The target is a CbrC family protein from Pectobacteriaceae, possibly a single domain of it: MPNPFTASWSRSGNLLCHGNWIIHYQGRVFELPEKYREQHLGTLGIYSVIDPDDELYRDGLDEDDWILENVDWLADCFELHQVPIEECYFRFFYQAVNPQDWRCTSCAGCM

The starting design is a 71-residue minibinder: QSAAALIARIERYARFFERQRRAGRVSPTLARVVRSFWRAVRTARLSASRYELYIRLLEEIAERRGLRLPQ

A model of the two together, with the target as the first chain:
């Protein structure tokens, strides 16, 4: 079954931190909560001033790890957008987002 | 069925993943993620269906890694 999600980030280059997620589920707008809409989703990792050696921030999360960290808010989004609350749909979401995700290489501007 | 029983099962699974981490069969990252997940779950007031989803996720993760969850 083809992935029912499509995802893209709206900016590139030196404007990367000023973008937003553009996500659709079966061609309909899939809206992220406000706090996630304009930032990376952590599938590639980020720099952390607080704990720079923390694997969660340094390396990003693989699929299982990411789903577990995010399942609660993502399940709320799935309910809102009538996405089946099933494990494979969380994996479909990750698989659509992960190739489009990004991480900030500076400590101040993208956090 | 009862939220308390479902939450208790999630706790048993979280302790199981910590044992696997100590035995070297699960990465420290996965074990920490599961522990954080358990801490969030025990303070939430969610529907039984949400707790059942969480149980199925942990069961699938264990199954894919060839780990046998406790009953």

The site is mostly helical and strongly acidic. Target Asp64, Asp65, Glu69, Asp72, Asp76, Glu79 and Glu87 lie among the nonpolar Ile67, Leu68, Val71, Ala75, Ile85 and Phe90, with Arg91 supplying a positive charge. The binder meets this surface with its second and third helices.

All structures and effects on binding described here come from computation, not measurement. Each mutant is made by editing the binder that is the running best, and is compared with it.

## Mutant 1: p.Arg50Asp

Arg50, on the binder's third helix, forms salt bridges with target Asp72, Asp76 and Glu79, hydrogen-bonds to the Asp72 backbone and rests against Ala75. With aspartate here, predicted binding is far weaker. No reliable pose emerges, probably because the acidic cluster repels another carboxylate.

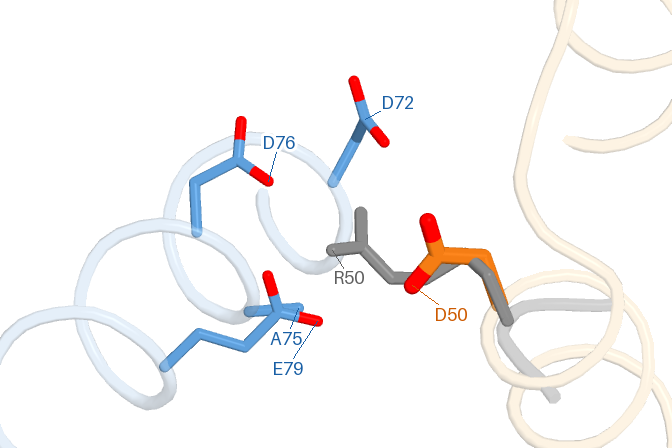
The edit p.Arg50Asp is laid onto the earlier pose, with the old side chain gray, the new one orange, and target Asp72, Ala75, Asp76 and Glu79 blue. These views use one predicted model apiece and draw its polar contacts as dashes; the discussion ignores those that don't recur across predictions.

## Mutant 2: p.Tyr54Gln

Binder Tyr54 lies against target Val71 and hydrogen-bonds to Asp72. Glutamine is computed to be highly unfavorable, and the binder's placement becomes uncertain. An amide can still form hydrogen bonds, but presumably cannot replace the ring's reach and nonpolar surface.

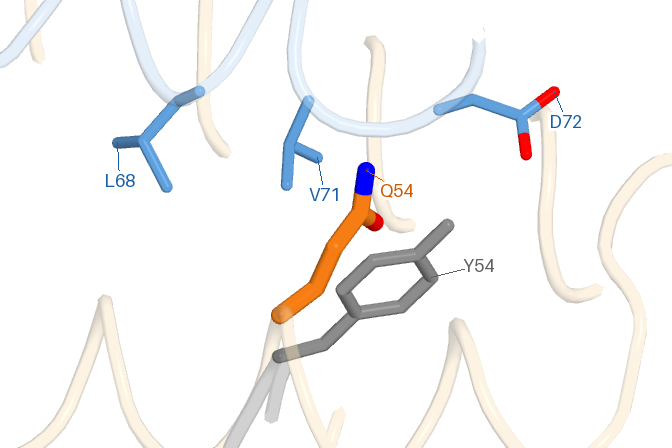
The edit p.Tyr54Gln is shown with target Leu68, Val71 and Asp72.

## Mutant 3: p.Leu53Ser

Binder Leu53 sits against target Ile85 and Phe90. Predicted affinity decreases sharply with serine. The complex cannot be modelled with confidence, but a small polar residue would likely leave this hydrophobic patch uncovered.

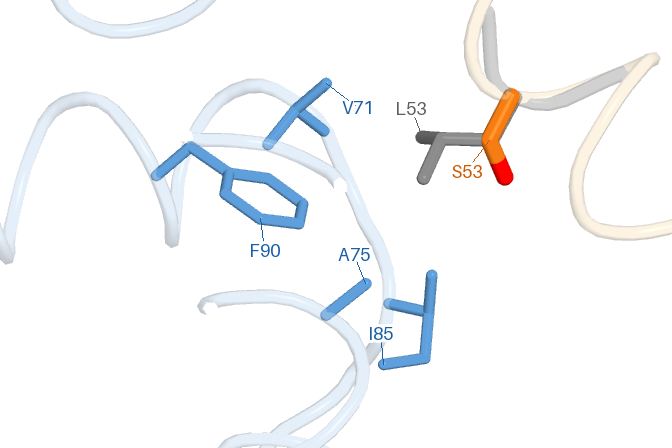
The edit p.Leu53Ser is laid onto the earlier pose beside target Val71, Ala75, Ile85 and Phe90.

## Mutant 4: p.Val33Ala

Val33, on the binder's second helix, contacts target Asp65, Leu68 and Glu69. Alanine is predicted to strengthen binding, and this mutant becomes the running best. Ala33 still touches Asp65 and Leu68, although binder Leu58 loses its packing against Leu68. With no contact gained, the cause is unclear; a smaller side chain may let the helix settle more comfortably.

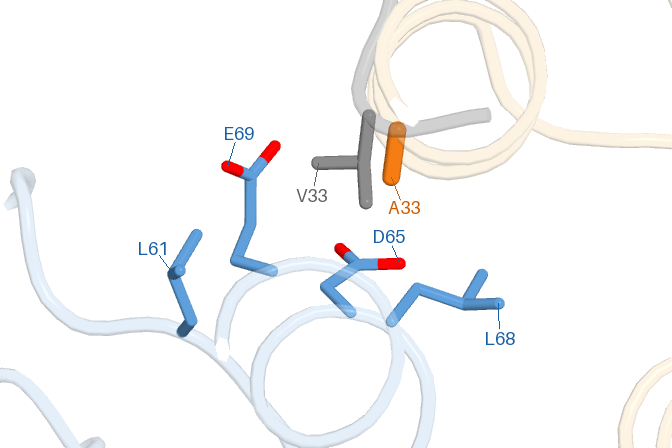
The edit p.Val33Ala is shown with target Leu61, Asp65, Leu68 and Glu69.

## Mutant 5: p.Glu60Gln

Binder Glu60 lies against target Glu87, placing two negative charges close together. With neutral glutamine, predicted binding is much weaker. Gln60 still touches Glu87, so these contacts do not explain the loss. The charge may matter because of nearby target Arg91, with which Glu60 pairs in the starting design.

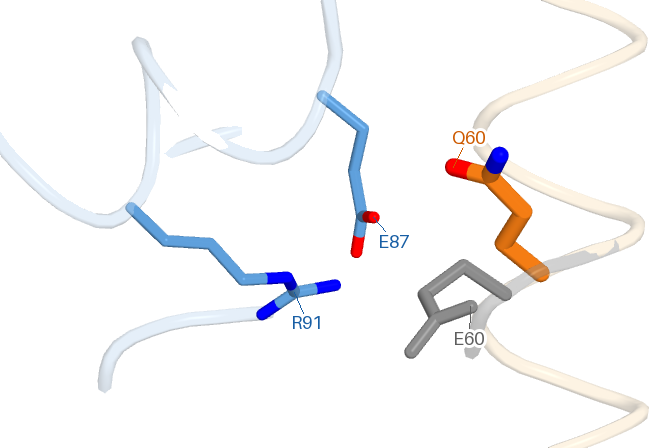
The edit p.Glu60Gln is shown with target Glu87 and Arg91.

## Mutant 6: p.Ser36Arg

Binder Ser36 only grazes target Glu69. Arginine leaves predicted affinity essentially unchanged and is not kept. It forms a salt bridge with Glu69, but the cost of desolvating and ordering a long side chain may cancel the benefit.

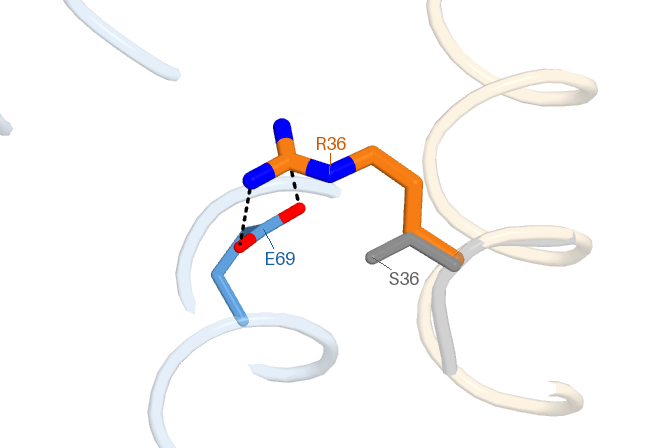
The edit p.Ser36Arg is shown beside target Glu69.

## Mutant 7: p.Leu30Thr/p.Leu53Phe

Binder Leu30 brushes target Asp64, Asp65 and Leu68, while binder Leu53 covers Ile85 and Phe90. Together the edits are computed to be highly favorable, and both enter the running best.

Thr30 hydrogen-bonds to target Asp65, and Phe53 spreads across Ile85, Glu86, Glu87 and Phe90. Elsewhere, binder Ala40 meets target Asp72, and binder Arg64 and Arg65 gain salt bridges to target Asp64 and Asp65, respectively. A better polar match and broader packing could both contribute, but this mutant cannot separate them.

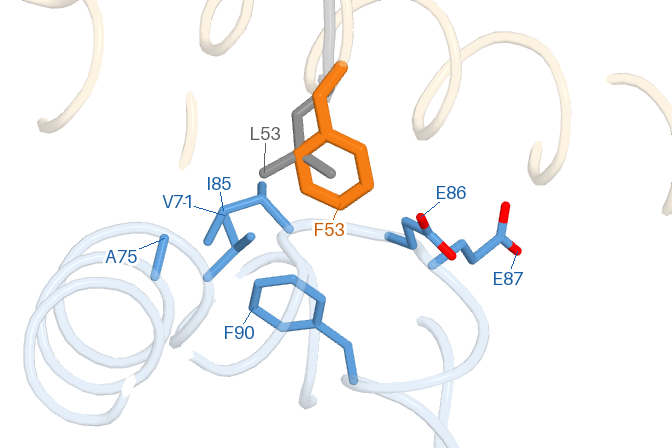
The edit p.Leu53Phe is shown with target Val71, Ala75, Ile85, Glu86, Glu87 and Phe90.

## Mutant 8: p.Ala40Arg

Ala40, on the binder's second helix, touches target Asp72. Predicted affinity increases with arginine, which is carried forward in the running best.

Arg40 forms salt bridges with target Glu69 and Asp72 and hydrogen-bonds to the Leu68 backbone. Binder Ser36 gains a hydrogen bond to Glu69, and binder Phe53 reaches target Val71. In exchange, binder Arg32 and Arg50 give up their bridges to Glu69 and Asp72, respectively. One arginine anchored to both acids and the backbone probably outweighs the pairings it displaces.

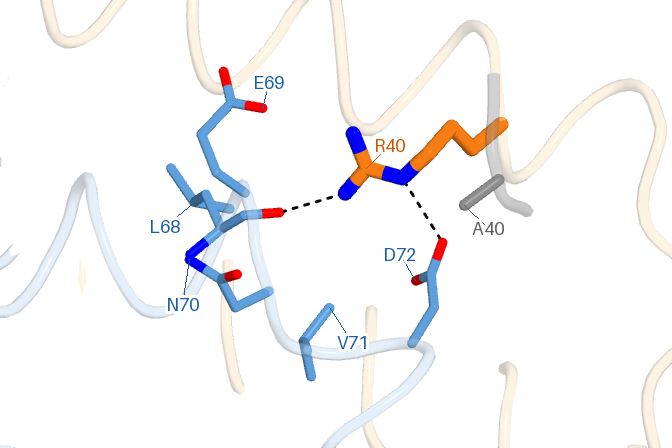
The edit p.Ala40Arg is shown with target Leu68, Glu69, Asn70, Val71 and Asp72.

## Mutant 9: p.Thr30Arg/p.Phe53Ser

Binder Thr30 hydrogen-bonds to target Asp65, and binder Phe53 covers Val71, Ile85, Glu86, Glu87 and Phe90. The pair of edits is predicted to weaken binding greatly. Arg30 forms salt bridges with target Asp62, Asp64 and Asp65, while Ser53 makes only a hydrogen bond to the Ile85 backbone. Binder Glu60 also loses its bridge to target Arg91. Lost hydrophobic packing is the likely cause, in keeping with mutant 3, though Arg30 may share the blame.

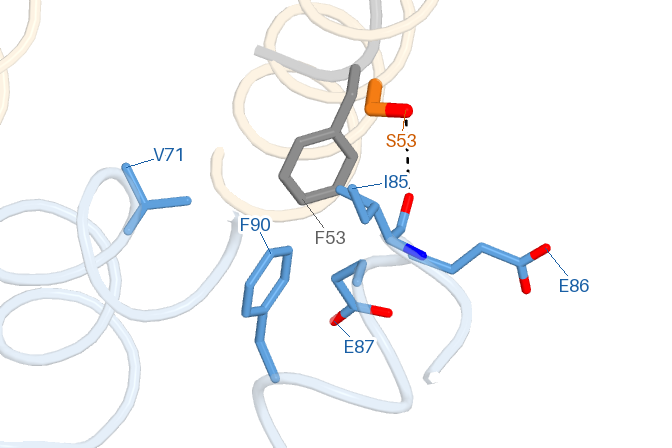
The edit p.Phe53Ser is shown with target Val71, Ile85, Glu86, Glu87 and Phe90.

## Mutant 10: p.Arg64Leu

Binder Arg64 pairs with target Asp64 but also lies against the like-charged Arg91. Leucine is computed to be about neutral and is not adopted. It hardly reaches either residue, so an attraction and a repulsion may disappear together.

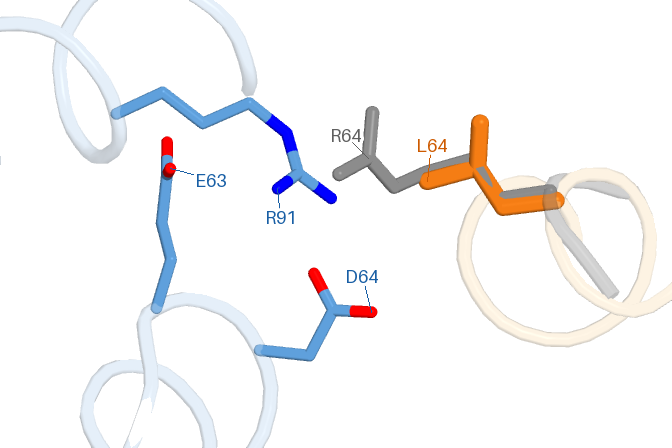
The edit p.Arg64Leu is shown with target Glu63, Asp64 and Arg91.

## Mutant 11: p.Phe37Leu

Binder Phe37 rests on target Leu68 and Val71. Predicted binding is about the same with leucine, so phenylalanine stays. Leu37 merely skims those residues and Asp72, but binder Leu57 gains contact with Leu68, which may compensate.

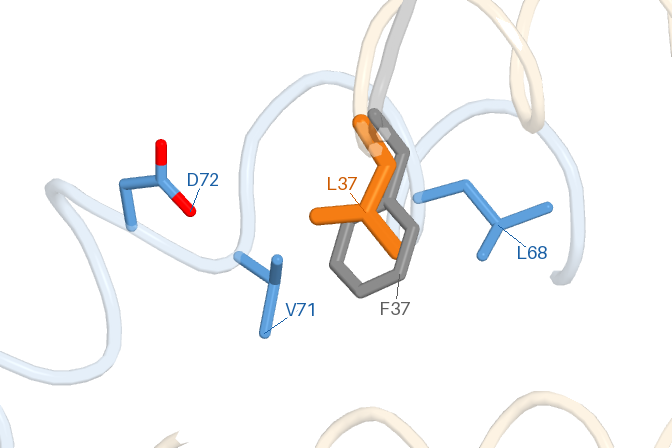
The edit p.Phe37Leu is shown with target Leu68, Val71 and Asp72.

## Mutant 12: p.Leu58Val

Binder Leu58 makes only marginal contact with target Leu68. With valine, predicted affinity decreases. That contact stays marginal, but binder Phe53 parts from target Val71, and binder Glu60 loses its bridge to target Arg91. The effect is probably indirect, since β-branched valine suits a helix less well and may shift it.

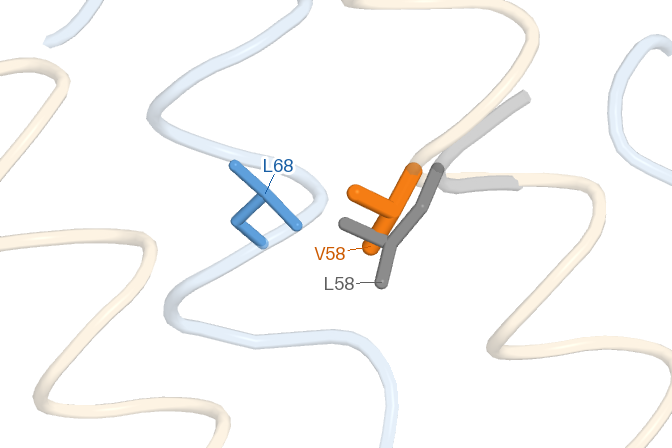
The edit p.Leu58Val is shown beside target Leu68.

## Mutant 13: p.Arg50Asn

In the running best, binder Arg50 lies on target Ala75 and bridges Asp76 and Glu79. Asparagine is predicted to weaken binding severely. It holds no consistent contact with the target, and the bonds from binder Tyr54 to Asp72 and binder Glu60 to Arg91 disappear. Short and uncharged, it appears unable to anchor this part of the helix.

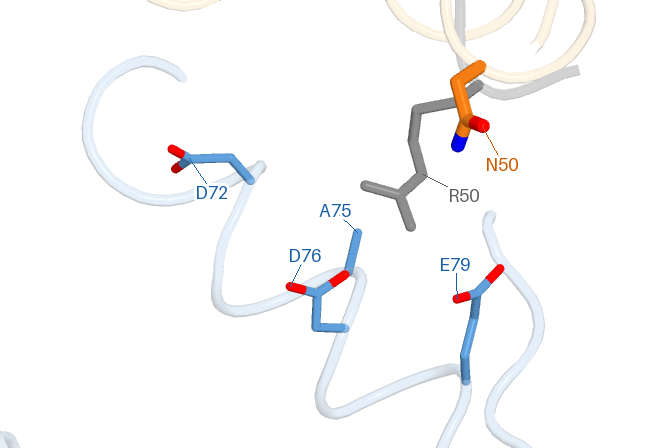
The edit p.Arg50Asn is shown with target Asp72, Ala75, Asp76 and Glu79.

## Mutant 14: p.Ala33Asn/p.Arg50Trp

Binder Ala33 fits against target Asp65, Leu68 and Glu69, while binder Arg50 engages Ala75, Asp76 and Glu79. Predicted binding is far weaker for this mutant. Asn33 retains only Leu68, and Trp50 lies on target Ala75, Glu79 and Ile85 without salt bridges. Binder Ser36 and Arg40 both let go of Glu69. The missing charge probably matters, although added bulk at position 33 may also contribute.

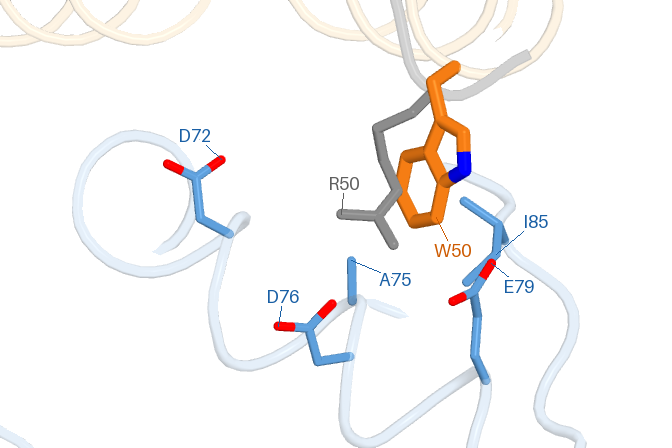
The edit p.Arg50Trp is shown with target Asp72, Ala75, Asp76, Glu79 and Ile85.

## Mutant 15: p.Arg65Ser

Binder Arg65 forms a salt bridge with target Asp64. Serine makes no appreciable difference to predicted affinity, and the running best stands. Ser65 has no lasting target contact, but binder Arg64 also pairs with Asp64, perhaps making the lost bridge redundant.

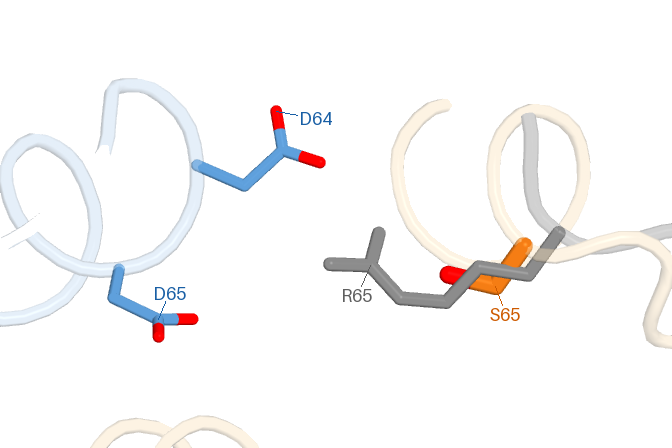
The edit p.Arg65Ser is shown with target Asp64 and Asp65.

## Mutant 16: p.Val34Asp/p.Arg50Tyr

Binder Val34 lightly touches target Leu68, and binder Arg50 reaches over Ala75 to Asp76 and Glu79. The combination is computed to be strongly unfavorable and yields no dependable pose. Adding an acid and removing a base both plausibly work against an acidic site, though their shares are unknown.

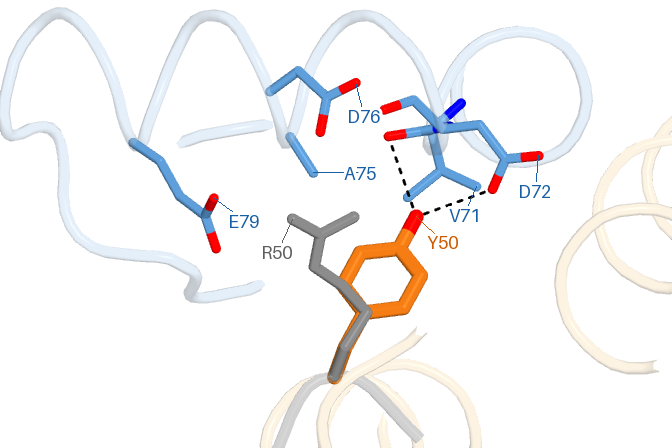
The edit p.Arg50Tyr is shown with target Val71, Asp72, Ala75, Asp76 and Glu79.

## Mutant 17: p.Glu60Asp

Binder Glu60 lies against target Glu87 and forms a salt bridge with Arg91. With aspartate, predicted binding is little changed, and the edit is not kept. Asp60 preserves the bridge and clears Glu87, while binder Arg64 loses its pairing with target Asp64. Set beside the glutamine mutant, this suggests that charge matters more here than length.

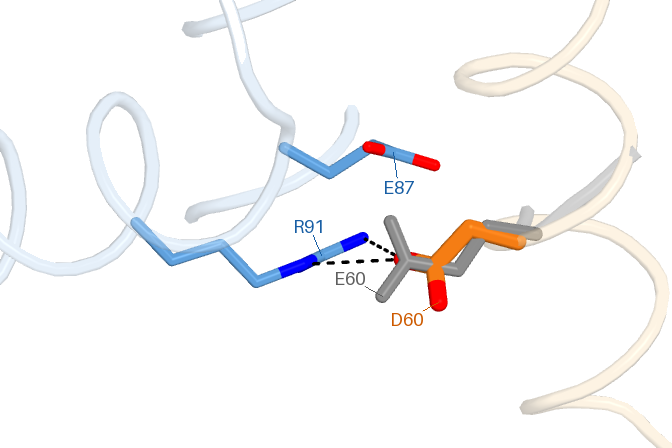
The edit p.Glu60Asp is shown with target Glu87 and Arg91.

## Mutant 18: p.Phe53Trp

Binder Phe53 spans target Val71, Ile85, Glu86, Glu87 and Phe90. Tryptophan is predicted to weaken binding. It keeps all these partners except Val71, and binder Glu60 loses its bridge to target Arg91. The larger ring may fit the patch less well and displace the helix.

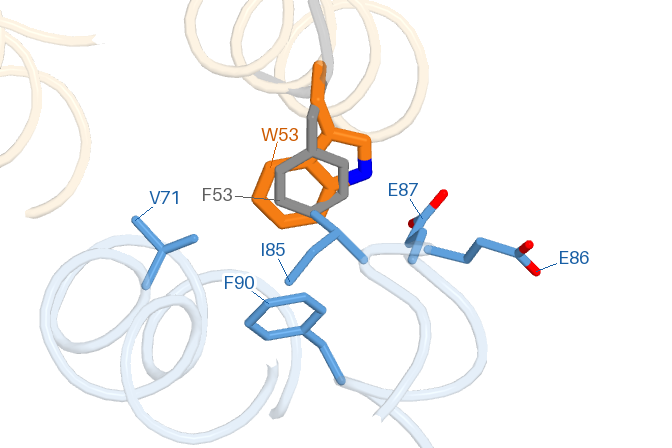
The edit p.Phe53Trp is shown with target Val71, Ile85, Glu86, Glu87 and Phe90.

## The resulting design

The best design overall is mutant 8, which carries p.Leu30Thr/p.Val33Ala/p.Ala40Arg/p.Leu53Phe. Its modelled interface is confident, and its predicted binding is far stronger than that of the starting design.

Its sequence is: QSAAALIARIERYARFFERQRRAGRVSPTTARAVRSFWRRVRTARLSASRYEFYIRLLEEIAERRGLRLPQ

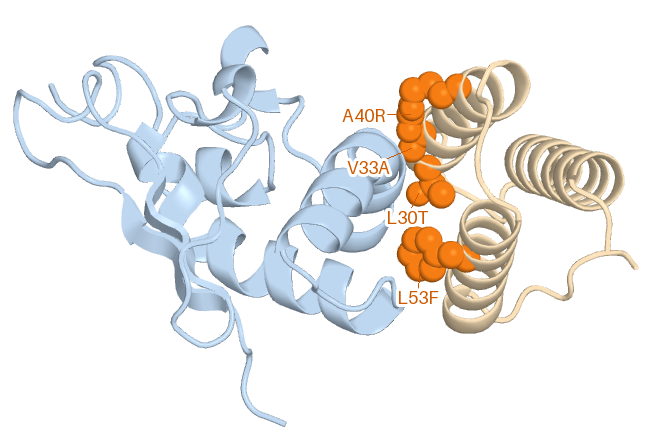
The whole complex is shown with the target pale blue, the binder pale orange and the side chains that differ from the start as orange spheres.

On the binder's third helix, the predictions favor arginine at 50 for target Asp76 and Glu79, tyrosine at 54 for target Val71 and Asp72, and an acid at 60 near target Arg91. Position 53 calls for a hydrophobic side chain over target Ile85 and Phe90, with phenylalanine preferred to tryptophan. On the second helix, they favor a small alanine at 33 and arginine at 40, between target Glu69 and Asp72. Threonine at 30 offers target Asp65 a hydrogen bond, though its benefit is seen only together with Phe53.

Binder positions 36, 37, 64 and 65 each tolerate the one replacement tried, so a salt bridge gained or lost need not alter predicted affinity. The predictions argue against removing the charge at 50 or 60, placing small polar residues at 53, exchanging Tyr54 for glutamine, or putting valine at 58, even though that position scarcely meets the target.